Engineer: How does a small protein grip a site that mixes exposed backbone, greasy side chains and charges of both signs? The target is the alphaproteobacterial heat shock protein HspQ: MPPRKSAAPATRRRRRKRTAEPAVRRAKYALGQVVRHRVYAFRGVVFDIDPVFNNTEDWWESIPAEIRPVKDQPFYHLLAENDETEYIAYVSEQNLLPDTSGEPLRHPQLSDYFVEDEDGRYRAVFIQPH

The starting minibinder has 77 residues: PPPPEAVRLRVVIEYESGIIIVIEQEVLLREGEWRRVRLGQTGLDRMRVVRVRLLEELDARADVRKFDDAIDLRLTR

A model of the two together, with the target as the first chain:
């Protein structure tokens, strides 16, 4: 069942919140790590990370209230896929699990960001200076 | 051909908002070859980054050069 909400387009909106001291956090998942959604049947590879929710309020409100995540956590951009199609997903840290299946991803944009090594791990594509 | 070596980077990114995040990634490096790794994040509506640094020394075996949105790495042994 594809997660249609994660594909919704967004208009930028700033969230004004000054809640005390600087938030120092460690992203639980790494760039190039394969993850899966804990509720929906899709998985993907992390290609970008926001330290906090960074999409519009309309996008936020479109998430069903029962699974709407906290904004003040890392959010992950995924090259995502399910058994039907490939897309870009935007998922909170709390809604992700490691994907230990070992199955290769088939997203058409994989080679824009990663090379896959012999162990099925995804590592950053280099820009080599000449 | 020299074999590549996987190196784990811990990158500290500080945003204009004052938020600091530590992000990990693995890169493949070959001894003696410079590789450029992007440190910024992609996307249509990116928060402004004001500083990027490595959290700790790379393995004591690498040269590092920093740019605004990338680093160059070279394994030395």
């Amino acid at each position: 069942m594809p997660p249609r909400k994660s594909a919704a387009p967004a208009t930028r909106r700033r969230r004004r919140k000054r809640t005390a001291e600087p938030a120092v956090r460690r992203a639980k998942y790494a760039l190039g790590q394969v993850v899966r959604h804990r509720v929906y049947a899709f998985r993907g590879v992390v290609f970008d990370i926001d330290p906090v929710f960074n999409n519009t309020e309309d996008w936020w409100e479109s998430i069903p209230a029962e699974i709407r995540p906290v904004k003040d956590q890392p959010f992950y951009h995924l090259l995502a896929e399910n058994d039907e199609t490939e897309y870009i997903a935007y998922v909170s840290e709390q809604n992700l699990l490691p994907d230990t299946s070992g199955e290769p991803l088939r997203h058409p944009q994989l080679s824009d960001y990663f090379v896959e090594d012999e162990d099925g791990r995804y590592r950053a594509v280099f820009i080599q200076p000449h | 051909p020299p074999p590549p070596e996987a190196v784990r980077l811990r990158v500290v990114i500080e945003y204009e908002s004052g938020i600091i995040i530590v992000i990990e990634q693995e890169v493949l490096l070959r001894e003696g070859e410079w590789r450029r790794v992007r440190l910024g994040q992609t996307g249509l509506d990116r928060m402004r980054v004001v500083r990027v640094r490595l959290l700790e020394e790379l393995d004591a075996r690498a040269d590092v050069r920093k740019f605004d949105d990338a680093i160059d790495l070279r394994l030395t042994r």

Analyst: Each design alters the template, meaning the best binder so far. All structures and binding outcomes here are computed, with nothing measured at the bench.

Engineer: Binder R36 makes a backbone hydrogen bond with target I127, and M47 rests on target P51, V52 and N54. Should I expect R36K+M47F to boost binding?

Analyst: No, expect a decline. F47 adds target D50, but K36 loses the bond and the binder shifts. Either change could be responsible.

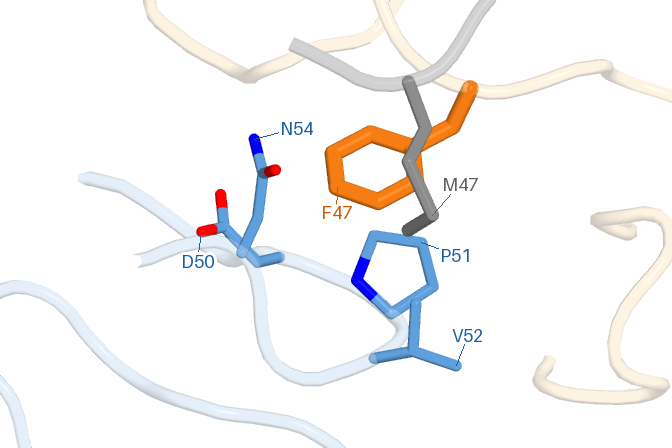
M47F beside target D50, P51, V52 and N54, with the old side chain gray, the new orange and the target blue. These views use one predicted model apiece and draw its polar contacts as dashes; only those that persist from model to model count as bonds in the text.

Engineer: Binder A6 grazes target R123, I20 pairs with the backbone of target A23 and R25, and L28 meets target R123 and F126. Which direction does affinity move with A6P+I20T+L28W?

Analyst: It is predicted to stay about level. T20 drops the A23 bond, P6 settles against R123, and W28 keeps both partners, so small effects may cancel.

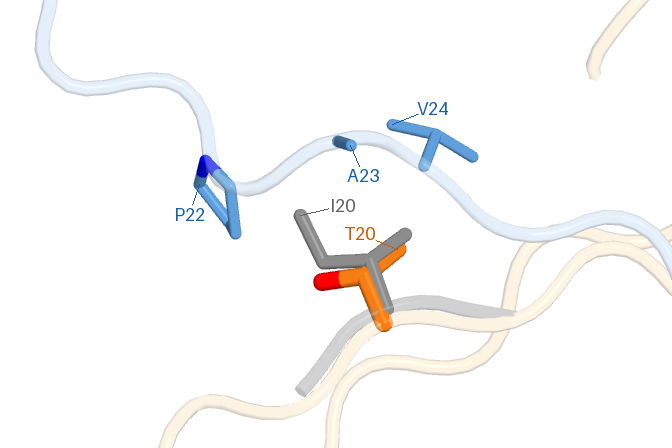
I20T beside target P22, A23 and V24.

Engineer: Binder I20 also touches target V24, V27 skims target A124, and R46 forms a salt bridge with target D50. Does I20Y+V27L+R46Y compromise recognition?

Analyst: Yes, predicted recognition suffers severely. No reliable arrangement of the complex emerges, so contacts cannot explain why.

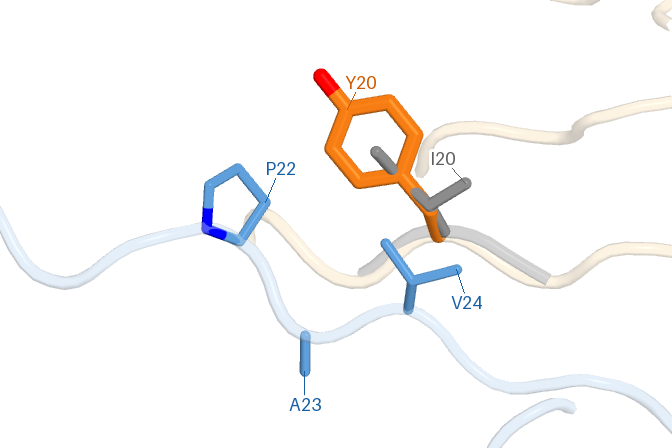
I20Y beside target P22, A23 and V24.

Engineer: Binder I19 covers target P51 and V52, and I21 meets target R25, A27, P51 and P74. Does binding survive I19M+I21L intact?

Analyst: Yes, and it is predicted to improve, making this the template. M19 keeps both partners, while L21 trades target A27 and P74 for I49. Side chains without a branch next to the backbone may fit this nonpolar patch better.

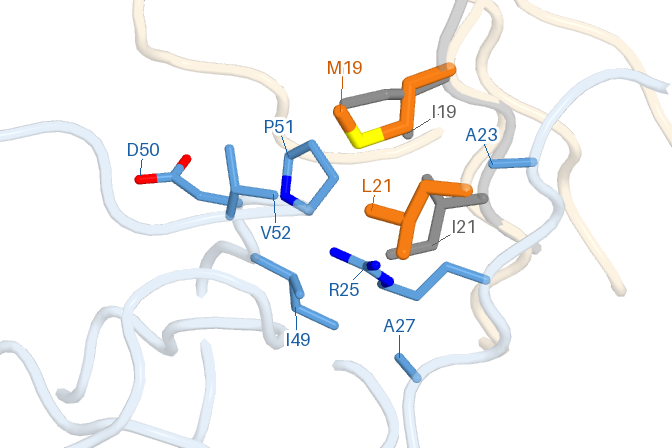
I19M+I21L near target R25, A27, I49, P51 and V52.

Engineer: Binder M19 now covers target P51 and V52, and L28 touches target R123. In the model, does M19V+L28F tighten or loosen the complex?

Analyst: It loosens the modelled complex. F28 keeps its partner, but V19 loses V52, perhaps because valine is too short.

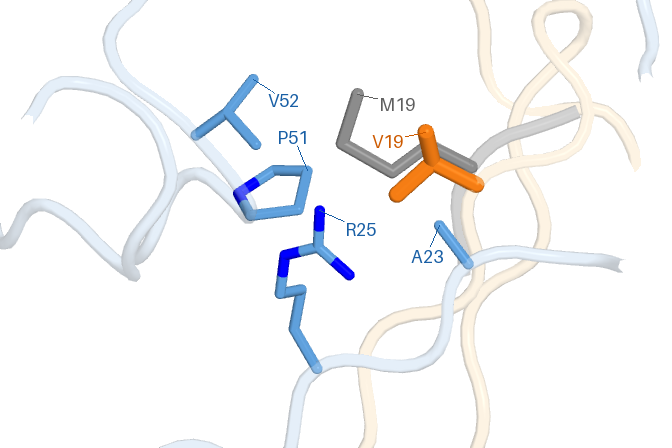
M19V beside target A23, R25, P51 and V52.

Engineer: Binder V37 leans on target F126, and loop residue L44 on target N54. Say what V37K+L44Y does to the interaction.

Analyst: It greatly loosens the predicted interaction. Y44 moves to target N55, while K37 stays against F126, where partly burying a charge may be costly.

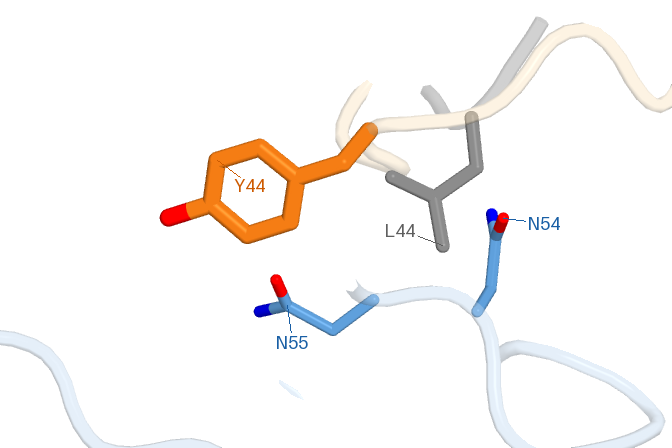
L44Y near target N54 and N55, with the old binder laid onto the new pose.

Engineer: Binder A6 grazes target R123, and V22 lies against target R26 while bonding to the neighboring backbone. Should I expect A6Y+V22S to boost binding?

Analyst: No, a decline is predicted. Y6 reaches R123 and S22 keeps the backbone bonds, but the R26 contact goes. Serine probably offers too little nonpolar surface and supports a strand less well.

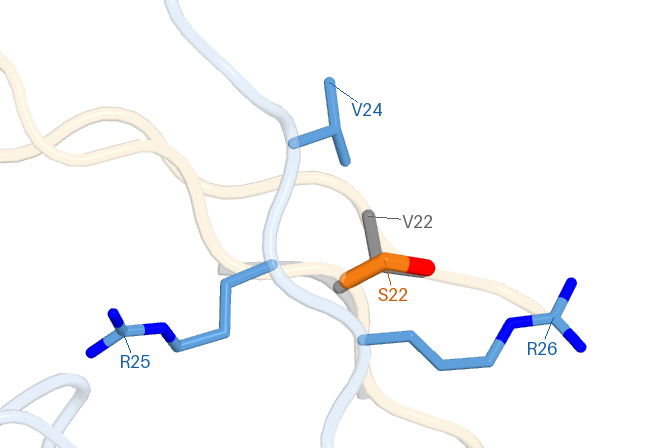
V22S beside target V24, R25 and R26.

Engineer: Binder I20 sits against target P22 and V24, and I23 against target L31 and I49. Which way does affinity move with I20F+I23V?

Analyst: Sharply downward in the prediction, with no dependable placement of the binder. Both designs with an aromatic at position 20 end this way, suggesting a ring fits poorly, though neither isolates it.

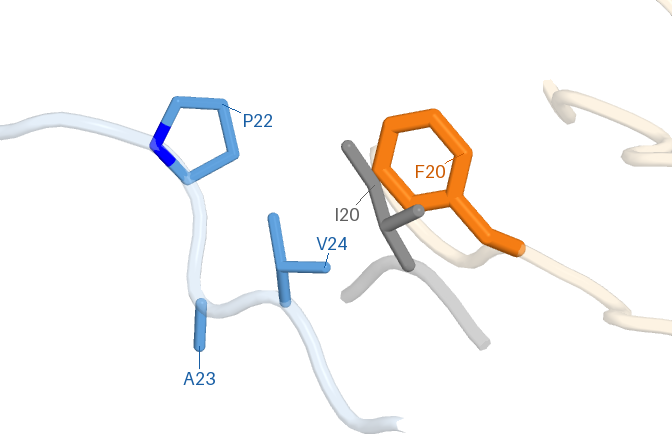
I20F near target P22, A23 and V24, with the variant laid onto the earlier design's pose.

Engineer: Binder R10, on the first strand, has no lasting partner, and L44 touches target N54. Does R10E+L44K compromise recognition?

Analyst: No, predicted recognition improves, and this becomes the template. The binder repositions, E10 forms a salt bridge with target R26, and K44 only brushes target N54 and N55. The new charge pair is a plausible cause, though the changes come together.

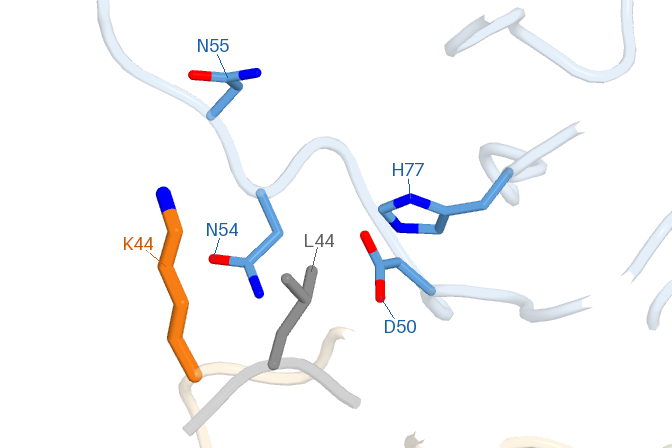
L44K near target D50, N54, N55 and H77.

Engineer: Binder L21 contacts target I49 and P51, and R38 lies on target F126. Does binding survive L21I+R38D intact?

Analyst: No, it is expected to weaken. I21 adds target R25 and A27, but D38 scarcely reaches F126. A short acid probably cannot cover the ring as arginine does.

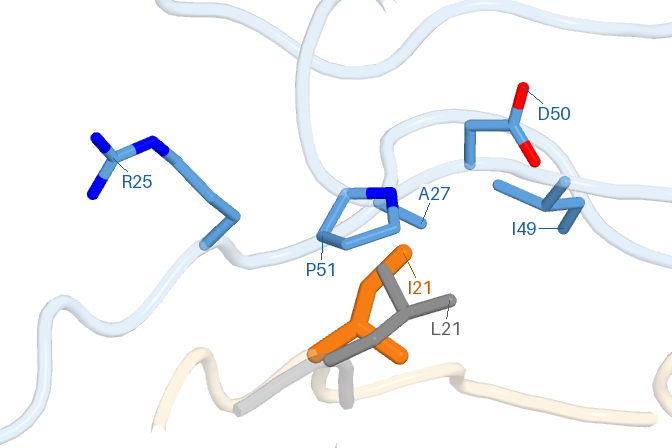
L21I beside target R25, A27, I49, D50 and P51.

Engineer: In the binder's loop, L39 skims target L31 and D48, while T42 hydrogen-bonds to D48 and touches target F47 and H77. Does L39S+T42V tighten or loosen the modelled complex?

Analyst: The modelled complex loosens greatly. The binder shifts, S39 has no stable partner, and V42 meets target D50 instead. Valine resembles threonine without the hydroxyl, so lost hydrogen bonding is a likely cause.

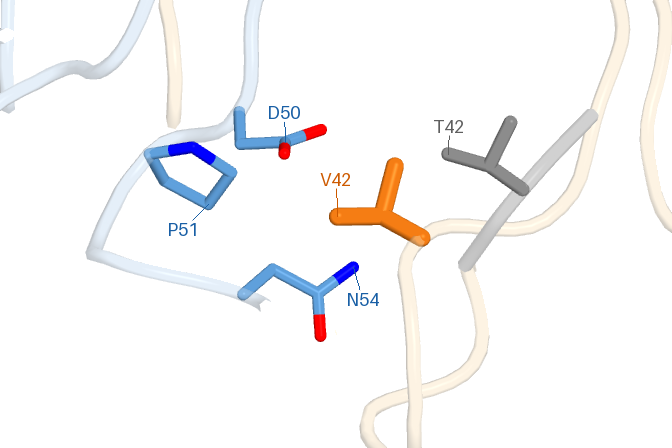
T42V near target D50, P51 and N54, with the old binder laid onto the new pose.

Engineer: Binder E10 pairs with target R26, M19 spans target A23, P51 and V52, and I23 meets target A30 and I49. What does E10T+M19V+I23Y do to the interaction?

Analyst: It is predicted to loosen it substantially. Y23 keeps its partners, but T10 loses the salt bridge and V19 retains only P51. Those losses may add up.

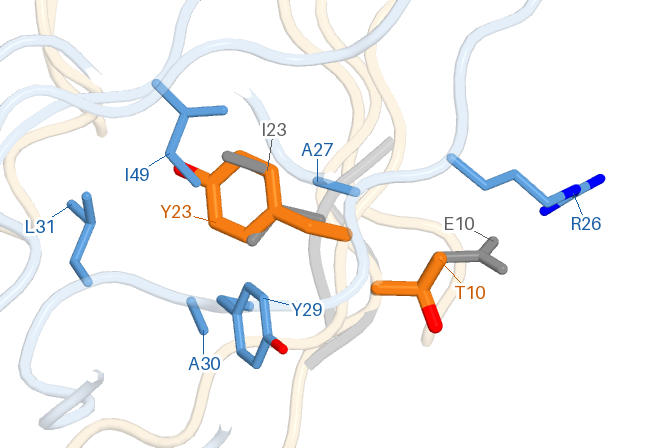
E10T+I23Y near target R26, A30, L31 and I49.

Engineer: Binder Y15 rests on target P51, and R36 now bonds to the backbone of target F126. Should I expect Y15G+R36V to boost binding?

Analyst: No, expect a steep decline. Both new residues make only glancing contact, and the binder moves. Glycine removes the ring and may also destabilize the first strand.

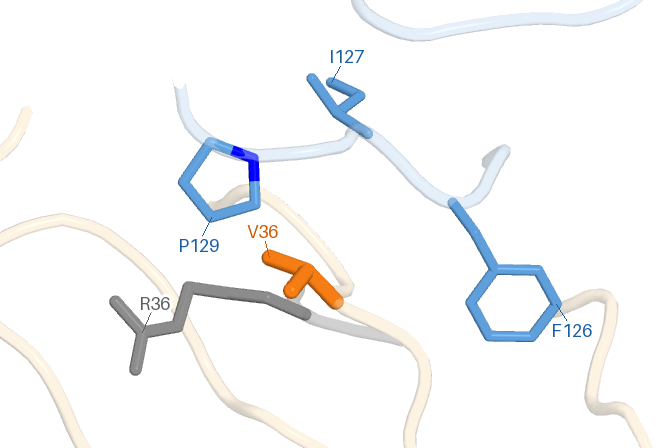
R36V near target F126, I127 and P129, with the old binder laid onto the new pose.

Engineer: Binder Q41 touches target Y113 and bonds through its backbone to target D48, while D72 has no regular partner. Where does affinity move with Q41L+D72R?

Analyst: Predicted affinity stays about the same. L41 preserves both contacts and R72 remains unengaged, so the glutamine amide seems dispensable.

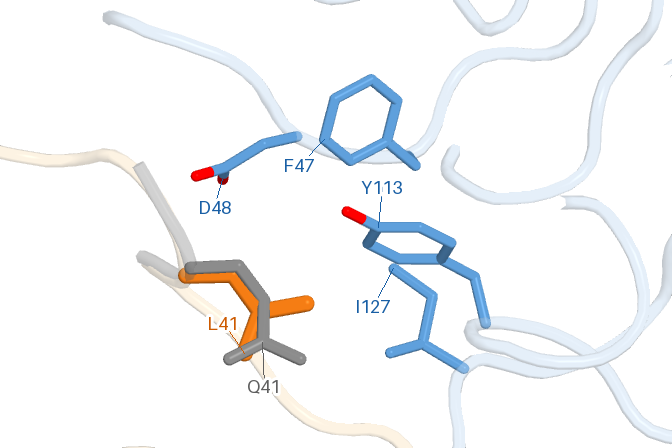
Q41L beside target F47, D48, Y113 and I127.

Engineer: Binder Q25 hydrogen-bonds to target L31, L28 touches target D117 and R123, and D45 grazes target N54. Does Q25F+L28K+D45Q compromise recognition?

Analyst: No, modelled recognition improves, and this becomes the template. F25 lies against target L31 and A124, K28 forms a salt bridge with D117 despite the positive R123 nearby, and Q45 settles on N54. Nonpolar contact and charge pairing may both contribute.

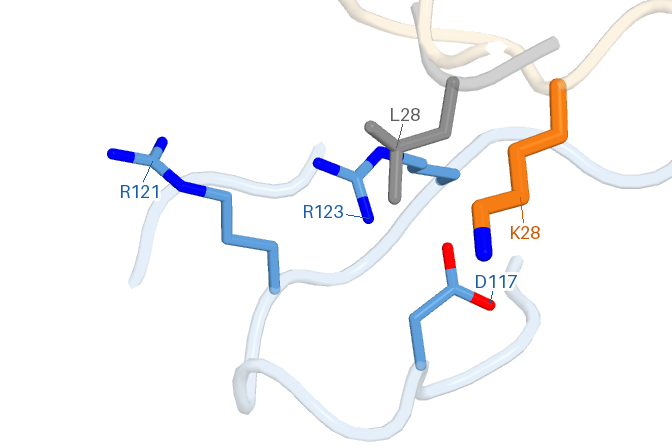
L28K beside target D117, R121 and R123.

Engineer: Binder A6 now contacts target R123, and V37 sits on target F126. Does binding survive A6Q+V37Y intact?

Analyst: Yes, predicted binding is essentially unchanged, and the template stays. Q6 hydrogen-bonds to R123 and Y37 spreads over target A124, V125 and F126. Binder F25 loses A124, possibly offsetting those gains.

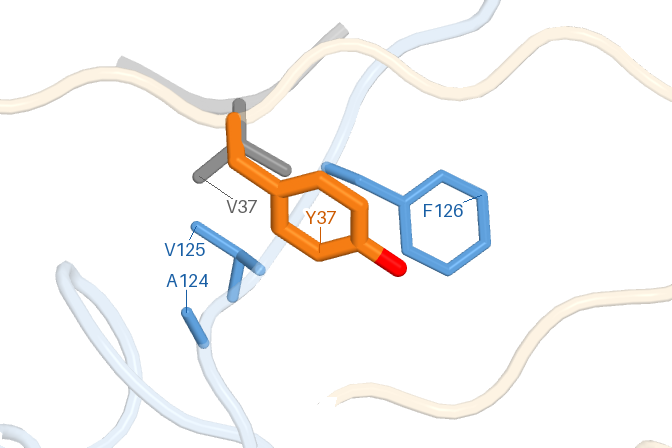
V37Y beside target A124, V125 and F126.

Engineer: Which design is best overall?

Analyst: The one carrying R10E+I19M+I21L+Q25F+L28K+L44K+D45Q, predicted to bind far better than the start: PPPPEAVRLEVVIEYESGMILVIEFEVKLREGEWRRVRLGQTGKQRMRVVRVRLLEELDARADVRKFDDAIDLRLTR

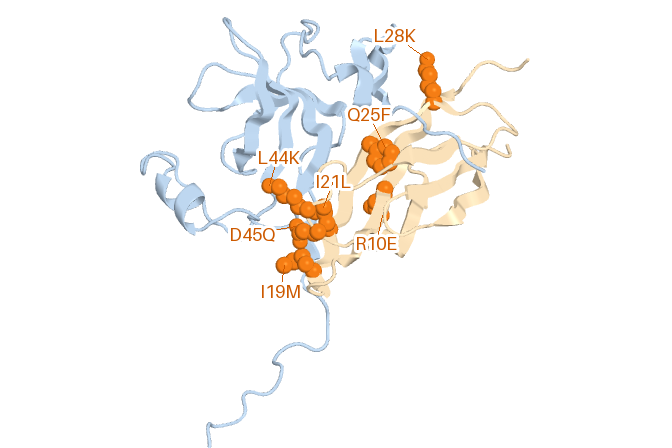
The whole final complex, with the target pale blue, the binder pale orange and side chains that differ from the start as orange spheres.

Engineer: What does this target want from a binder?

Analyst: The predictions favor a second strand whose backbone pairs with target A23, R25, A27, L31 and A124. Binder M19, L21, I23 and F25, joined by Y15, supply nonpolar cover around target L31, I49, P51 and V52. Charges are matched, with acids at binder 10 and 26 facing target arginines and lysine at 28 facing target D117. Binder T42 offers hydrogen bonds to target D48, while binder R36, V37 and R38 hold target F126 and I127.

Because the changes come in groups, individual warnings are inferences. The predictions disfavor aromatics at binder 20, valine at 19, 36 or 42, glycine at 15, serine at 22, lysine at 37 and aspartate at 38.